Researcher: The target is a BolA family transcriptional regulator from an Omnitrophica bacterium, possibly just one domain: MLSKDKIEEILYQSINVDRLVIMDDSAKHTGHAESVKSGGGHFAIHIVSDDFIGKTRVQRHKMIYTVLNDYMGQDIHALAIKAQTMAELEQK

The starting binder is a nanobody: QVQLQESGGGLVQPGGSLRLSCAASGSIFGIGLMGWYRQPPGKQREWVATIFSIGELEYADSVKGRFAISRDNAKNTVYLQMNDLKPEDTAVYYCNAFGNGRDSWGQGTQVTVSS

Predicted starting complex, target first:
Amino acid sequence: MLSKDKIEEILYQSINVDRLVIMDDSAKHTGHAESVKSGGGHFAIHIVSDDFIGKTRVQRHKMIYTVLNDYMGQDIHALAIKAQTMAELEQK
Amino acid sequence: QVQLQESGGGLVQPGGSLRLSCAASGSIFGIGLMGWYRQPPGKQREWVATIFSIGELEYADSVKGRFAISRDNAKNTVYLQMNDLKPEDTAVYYCNAFGNGRDSWGQGTQVTVSS
């Protein structure tokens, strides 16, 4: 079973992370007919990195999907991503 | 491998509507996002809209308020509802999916907006 600690480890190995918060929402969806039928985990990631400078939201999502490729589909059923640069985080 | 099959293109008058469909099959396990791109005559392919794995939507500024992307998970099909069509929307429209570490593309469907 994939843990948020493992996702964190993988992201730090592949992206120059300034800030990272991962929520494992899988327990909230356990017992839903859709969640039980799908069998996958639900995660939310807030990641801050200057590796995202010059990249669109779609491109930033693709970066994260590529890093987590071995887990997409079976271990990760739904993945919410908020990907910012340090400058974007500081603007508000 | 993911196979994408588009339909719904055609000729329409300005102000009209079309609905494009894109059916996904094959190794659909692991798809993280799906979307639509278009290639106007003589121009590079440009992004139109994306639906993310959690159902969140994003649109190019040029189509906001006129186009709507949606998904039917039971049919593994993504739709693009195009309203208030303009001549500048004339293009070959391509369905895209990103998953299994790569992009997959449909063959494209022609949309022509002309009087």

Numbering is sequential along each chain, not by an antibody scheme. What is the site like?

Modeller: It spans the target's helical residues Arg57, Val58, His61, Lys62, Tyr65, Thr66 and Asn69, loop residues Met72, Gly73, Ile76 and His77, and a strand from Ala78 to Ile81. The nanobody's CDR2 meets the strand and the Arg57 end of the helix, CDR3 lies between Lys62 and Asn69, and CDR1 reaches Tyr65 and the loop. All structures and outcomes here are computed, not measured.

Researcher: Every substitution is in the nanobody. How would Glu56→Asp + Gly101→Phe change its engagement with the target?

Modeller: Predicted engagement is about the same, so the start remains the current lead. In CDR2, the shorter Asp56 keeps the salt bridge to target Arg57 but no longer rests against it. In CDR3, Phe101 covers target Thr66 and Asn69, retaining glycine's backbone hydrogen bond to Asn69.

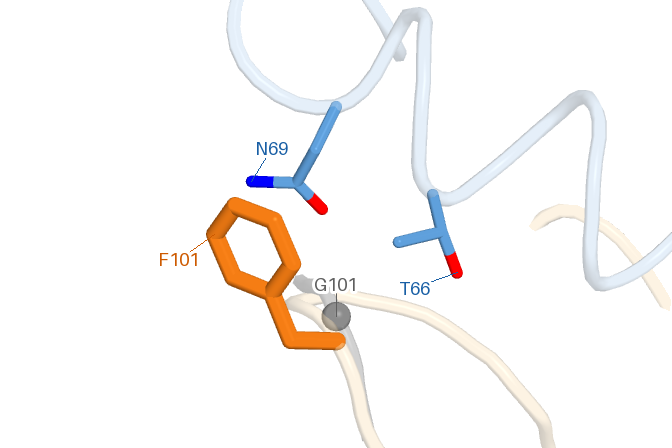
Gly101→Phe beside Thr66 and Asn69, with the old side chain gray, the new one orange and target residues blue. Throughout, dashed lines are the polar contacts of just the one model drawn; the discussion ignores those that don't recur across predictions.

Researcher: What does Gly101→Phe alone do to affinity?

Modeller: It leaves predicted affinity much as it was and is not kept. The ring again meets target Thr66 and Asn69, and the backbone of binder Asn100 again gains a hydrogen bond to Asn69. Extra contact need not bring extra benefit.

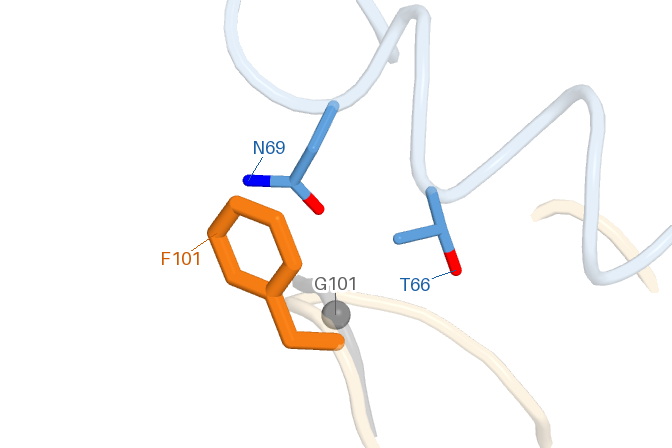
Gly101→Phe with target Thr66 and Asn69.

Researcher: Is the Phe52→Leu + Asp103→Thr candidate a weaker or stronger partner?

Modeller: Weaker, by prediction. Leu52 in CDR2 still meets target Arg57, Val58 and His61, adding a backbone hydrogen bond to Tyr65, while bonds to the target strand rearrange. Neutral Thr103 in CDR3 gives up the salt bridge to target Lys62. I suspect that loss, but this pair cannot separate the causes.

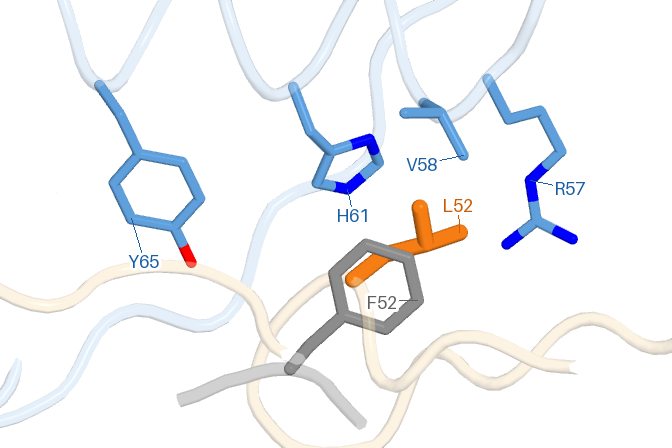
Phe52→Leu with target Arg57, Val58, His61 and Tyr65.

Researcher: How is the favourability of binding affected by Phe98→Ser + Asn100→Thr?

Modeller: It drops sharply in the prediction, and no reliable complex emerges. In CDR3, Phe98 lies against target Lys62 and Tyr65, whereas Asn100 only grazes Asn69. Replacing a broad ring with a small polar group is the likelier culprit.

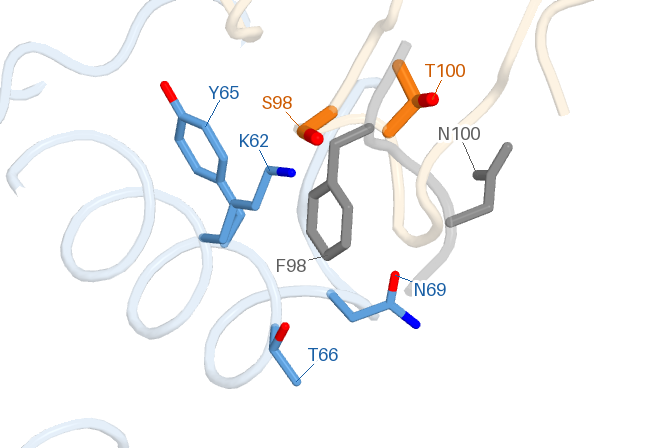
Phe98→Ser + Asn100→Thr with target Lys62, Tyr65, Thr66 and Asn69.

Researcher: How would Ile28→Val + Ile54→Pro + Gly99→Tyr + Gly101→Phe change engagement?

Modeller: Predicted engagement strengthens, and this becomes the current lead. Tyr99 gives CDR3 a new contact, lying against target Met72 and hydrogen bonding to its backbone. Phe101 covers target Thr66 and Asn69. In CDR2, Pro54 touches only Ala80, where isoleucine also reached Ala78 and Leu79. Position 28 in CDR1 has no lasting contact either way.

Binder Ile31 also settles against target Met72 and Ile76, taking over from Gly32 the backbone hydrogen bond to Tyr65. Better coverage of the target loop may explain the gain, but no single substitution can claim it.

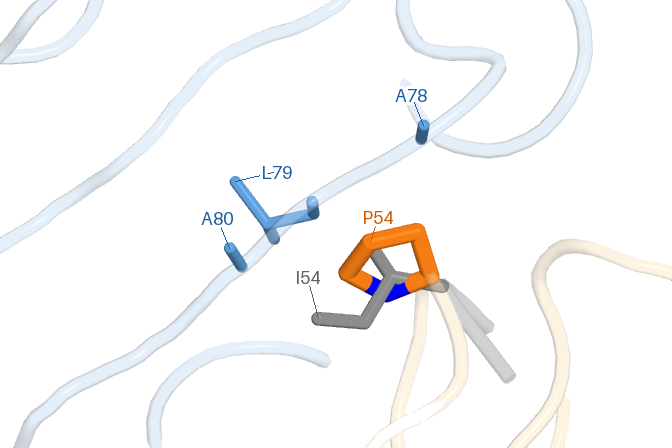
Ile54→Pro with target Ala78, Leu79 and Ala80.

Researcher: What does Glu56→Asp do to affinity in this background?

Modeller: It raises predicted affinity and joins the current lead. The salt bridge to target Arg57 persists, while binder Ser53 loses its hydrogen bond to the Leu79 backbone and Pro54 leaves Ala80. Those losses don't explain a gain. Perhaps the shorter acid suits this version of the loop, since it brought no benefit alongside Phe101 earlier.

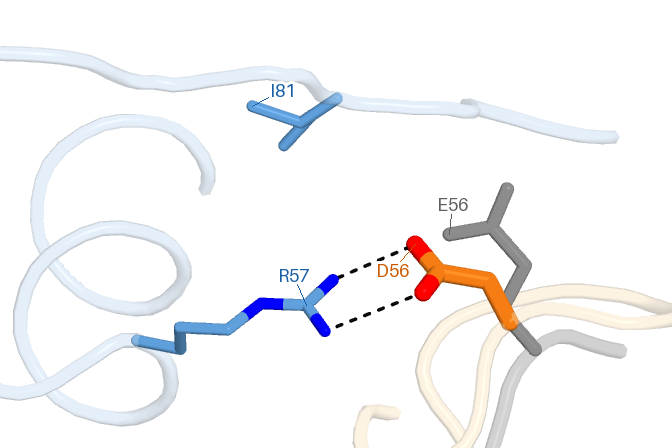
Glu56→Asp with target Arg57 and Ile81.

Researcher: Is Gly30→Arg + Arg102→Glu a weaker or stronger partner?

Modeller: Apparently neither, in the prediction, so the current lead stands. Arg30 in CDR1 leans on target His77, which glycine hardly reaches, to no evident advantage. Position 102 in CDR3 stays clear of the target.

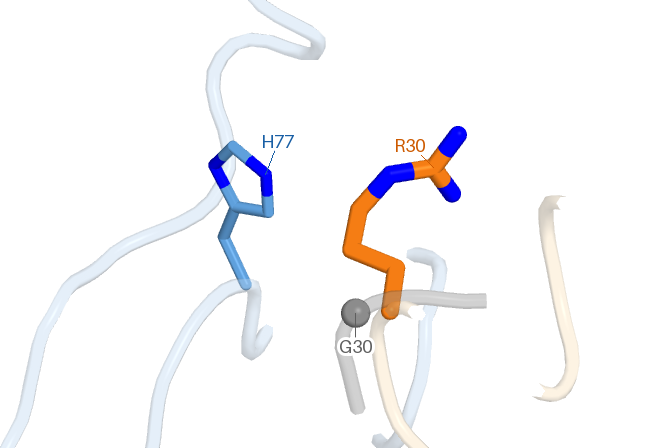
Gly30→Arg with target His77.

Researcher: How is the favourability of binding affected by Arg102→Glu alone?

Modeller: It is essentially unaffected in the prediction, and the substitution is not kept. Neither side chain has a steady partner on the target, which probably explains why reversing the charge is tolerated.

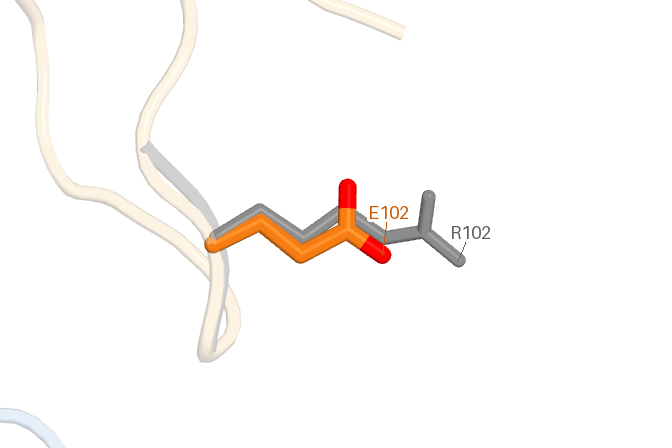
Arg102→Glu, with no target residue near enough to draw.

Researcher: How would Phe98→Glu + Phe101→Ser change engagement?

Modeller: Predicted engagement weakens greatly, with no dependable binding arrangement. CDR3 loses the ring against target Lys62 and Tyr65 and the ring against Thr66 and Asn69. Glutamate might seem a match for lysine, but it probably cannot replace a flat hydrophobic face.

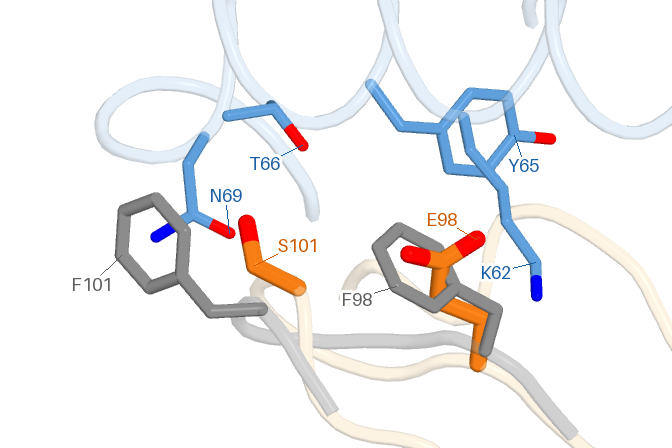
Phe98→Glu + Phe101→Ser laid onto the earlier design's pose, with target Lys62, Tyr65, Thr66 and Asn69.

Researcher: What does Asp103→Thr alone do to affinity?

Modeller: It reduces predicted affinity. Aspartate forms a salt bridge with target Lys62, whereas uncharged threonine scarcely reaches it. With the substitution isolated, we can infer that this charge pair contributes.

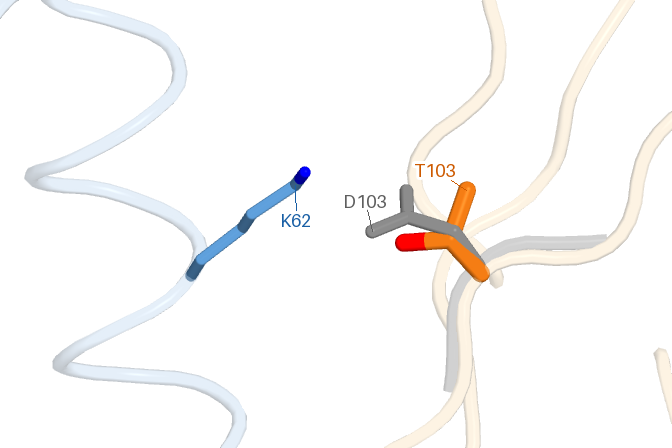
Asp103→Thr with target Lys62.

Researcher: Is Ser53→His + Asp103→Glu a weaker or stronger partner?

Modeller: Far weaker, as modelled. His53 in CDR2 presses against target Ala80, which serine only brushes. Glu103 keeps the salt bridge to target Lys62, and binder Leu33 gains contact with that lysine. The contacts don't explain the drop, though either larger side chain might fit awkwardly.

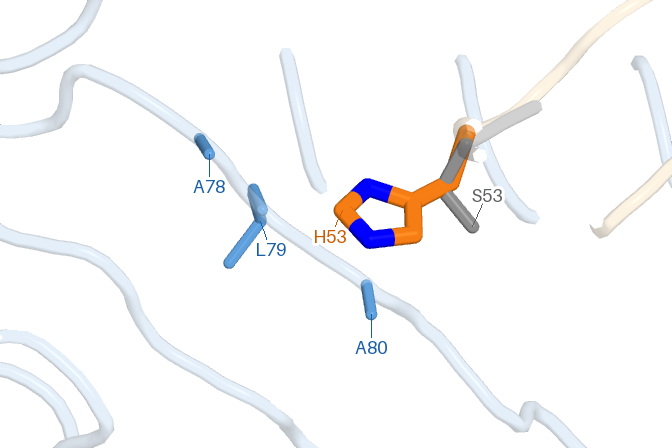
Ser53→His with target Ala78, Leu79 and Ala80.

Researcher: How is the favourability of binding affected by Leu57→Thr?

Modeller: It hardly moves in the prediction, so the current lead stays. Either side chain at this CDR2 position only skims the target's Arg57. Binder Ser53 regains its bond to the Leu79 backbone and Pro54 returns to Ala80, suggesting that those strand contacts count for little.

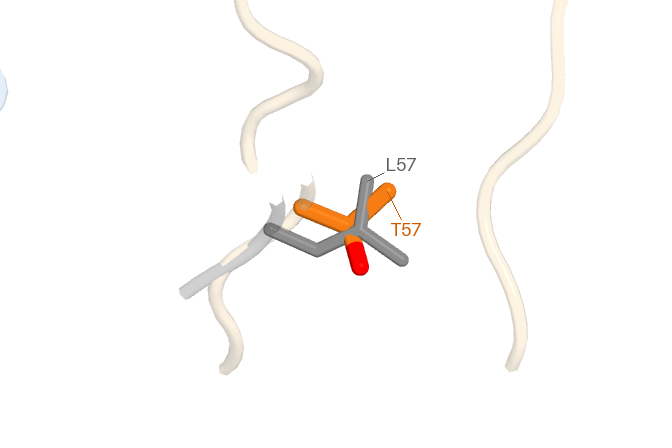
Leu57→Thr, with no target residue near enough to draw.

Researcher: How would Phe101→Ser + Asp103→Gln change engagement?

Modeller: Predicted engagement weakens greatly. Ser101 hydrogen bonds to target Asn69 but gives up the ring's cover of it and Thr66. Gln103 reduces the salt bridge with target Lys62 to a neutral hydrogen bond. Binder Ile31 and Asn100 also lose their backbone bonds to Tyr65 and Asn69, respectively. The new polar contacts seem poor compensation.

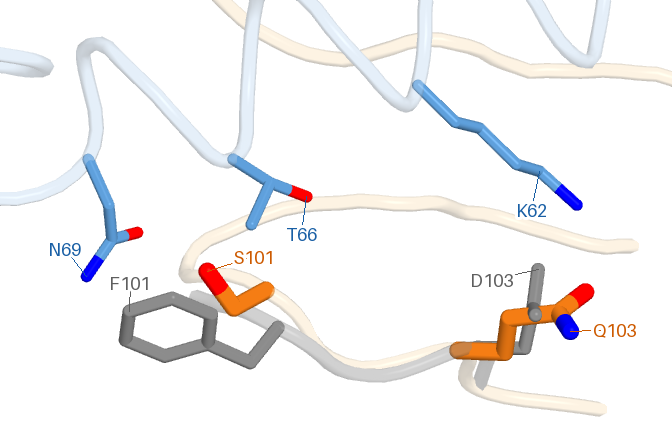
Phe101→Ser + Asp103→Gln with target Lys62, Thr66 and Asn69.

Researcher: What does Leu33→Glu + Asp56→Trp do to affinity?

Modeller: It sharply reduces predicted affinity, leaving no trustworthy pose. Leu33 in CDR1 sits against target His61 and Tyr65, where a charge may be costly to bury. Bulky, neutral tryptophan cannot form Asp56's salt bridge to target Arg57. Either could be responsible.

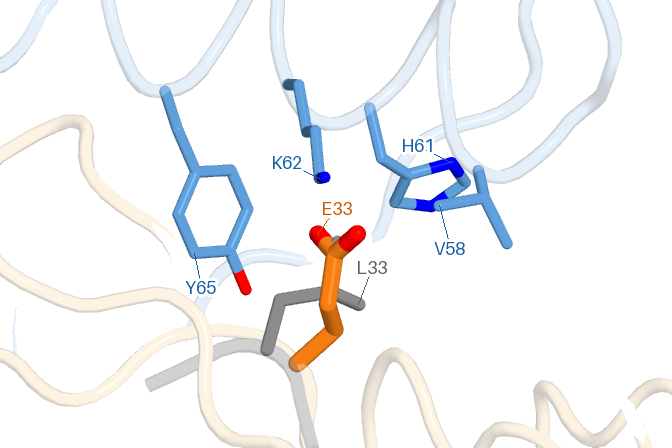
Leu33→Glu laid onto the earlier design's pose, with target Val58, His61, Lys62 and Tyr65.

Researcher: Is Asp56→Glu + Tyr99→Asn a weaker or stronger partner?

Modeller: Much weaker, by prediction. Glu56 keeps the salt bridge and rests against target Arg57, and the strand contacts of binder Ser53 and Pro54 return. Asn99 loses tyrosine's hydrogen bond to the target Met72 backbone and finds no replacement. Reversing the earlier gain at 56 probably costs something, and losing Tyr99 plausibly adds to it.

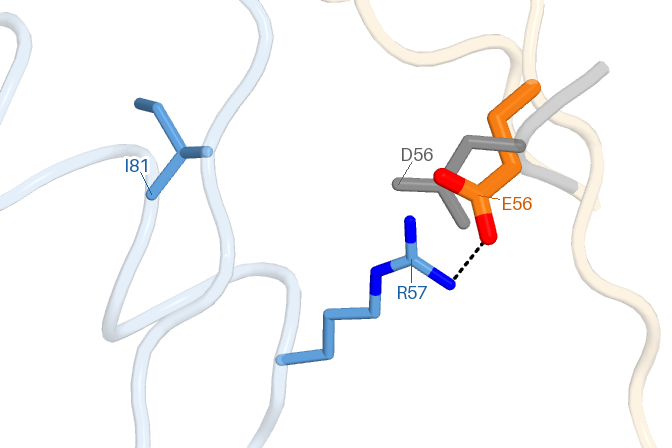
Asp56→Glu with target Arg57 and Ile81.

Researcher: How is the favourability of binding affected by Gly32→Val + Ser53→Ala + Asn100→Arg + Asp103→Glu?

Modeller: It falls steeply in the prediction. Val32 in CDR1 gains contact with target Tyr65, but binder Ile31 loses its hold on Tyr65, Met72 and Ile76. Ala53 has no steady contact, and Arg100 lies against target Asn69 without asparagine's hydrogen bonds. Glu103 retains the Lys62 salt bridge. The losses at 31 and 100 are plausible causes, though none is isolated.

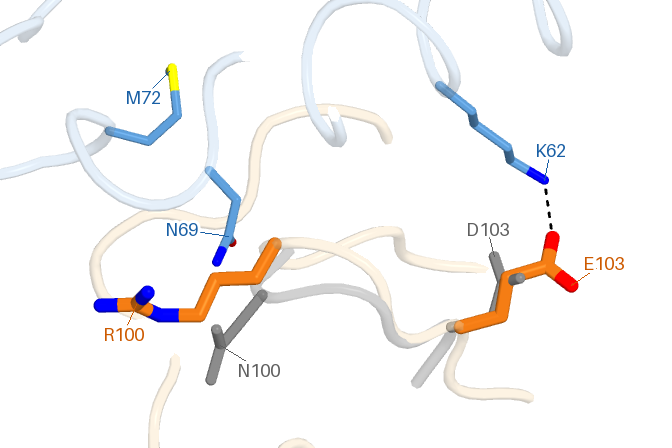
Asn100→Arg + Asp103→Glu with target Lys62, Asn69 and Met72.

Researcher: How would Ser53→Ile + Asp56→Leu + Tyr99→Phe + Asn100→Asp change engagement?

Modeller: Predicted engagement weakens greatly. Ile53 meets target Ala80, and Asp100 preserves the hydrogen bonds to Asn69. Leu56 gives up the salt bridge to target Arg57, although binder Glu58 forms one instead. Phe99 touches target Met72 but lacks the hydroxyl to bond with its backbone. Greasy contacts may not make up for those specific polar ones.

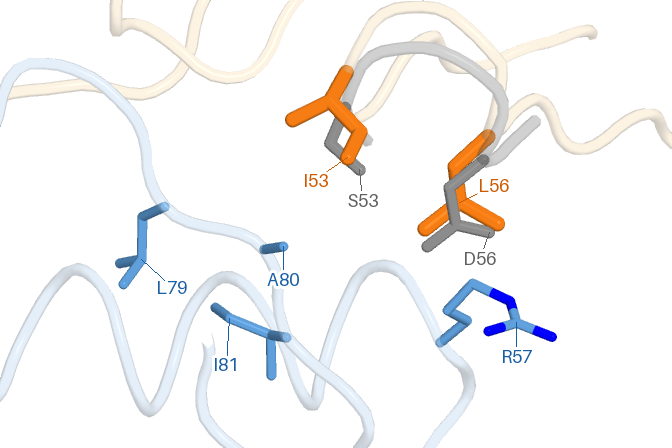
Ser53→Ile + Asp56→Leu with target Arg57, Leu79, Ala80 and Ile81.

Researcher: What does Gly32→Leu + Arg102→Glu do to affinity?

Modeller: It raises predicted affinity, and both enter the current lead. Leu32, like glycine, only brushes target Tyr65, and Glu102 has no steady contact. Arg102→Glu alone made no difference, which points to Leu32 or the combination. The contacts offer no explanation; replacing a flexible glycine might steady CDR1, though the candidate carrying valine there fared poorly.

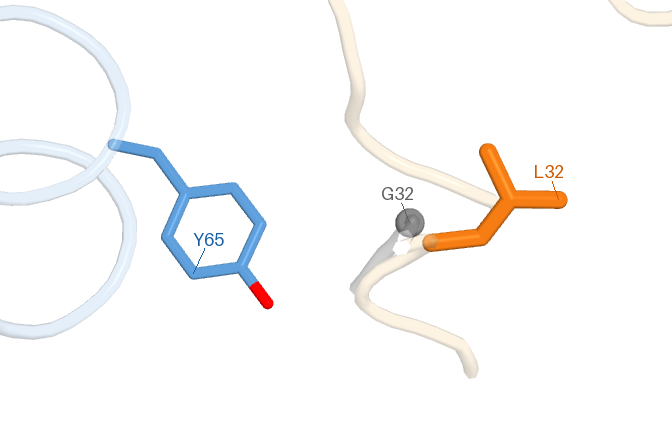
Gly32→Leu with target Tyr65.

Researcher: Is Leu33→Asn + Phe52→Met + Leu57→Pro + Asp103→Val a weaker or stronger partner?

Modeller: Far weaker in the prediction, with no credible complex. It replaces the leucine against target His61 and Tyr65, the ring against Arg57, Val58 and His61, and the acid paired with Lys62. Proline may also distort CDR2. The blame cannot be divided among them.

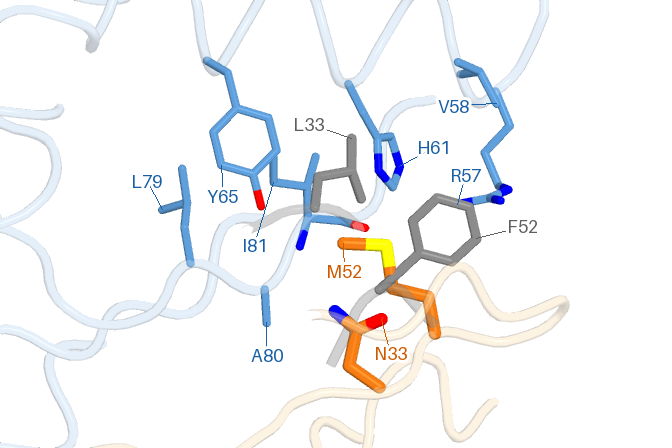
Phe52→Met + Leu33→Asn with target Arg57, Val58, His61, Tyr65, Leu79, Ala80 and Ile81.

Researcher: Which design comes out best overall?

Modeller: The one carrying Ile28→Val + Gly32→Leu + Ile54→Pro + Glu56→Asp + Gly99→Tyr + Gly101→Phe + Arg102→Glu. It is predicted to bind far better than the start, with a confidently modelled interface: QVQLQESGGGLVQPGGSLRLSCAASGSVFGILLMGWYRQPPGKQREWVATIFSPGDLEYADSVKGRFAISRDNAKNTVYLQMNDLKPEDTAVYYCNAFYNFEDSWGQGTQVTVSS

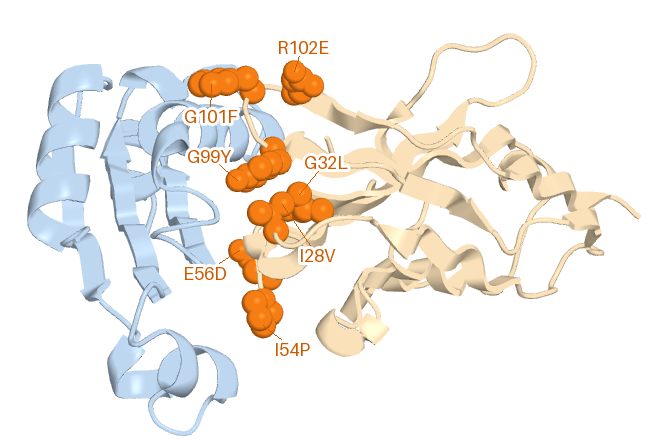
The final complex, target pale blue and binder pale orange, with side chains that differ from the start as orange spheres.

Researcher: What does this target want from a binder?

Modeller: The predictions favour hydrophobic cover along the helix, flanked by acids. Binder Leu33, Phe52 and Phe98 cover the stretch from target Arg57 to Tyr65, with Thr50 against Val58. Asp56 pairs with target Arg57, where it outdoes glutamate in the later background, and Asp103 pairs with Lys62.

Further along, they favour Asn100 hydrogen bonding to target Asn69, Phe101 over Thr66 and Asn69, and Ile31 and Tyr99 against the loop around Met72, with the tyrosine bonding to its backbone. Leu32 appears helpful despite little contact, while binder positions 30, 57 and 102 tolerate the changes tried.

They disfavour neutralising either aspartate, putting polar side chains at 33, 98 or 101, and enlarging Ser53, although only Asp103→Thr was tested alone among these. Added contact by itself is a poor guide, and a substitution that seems idle in one background may help in another.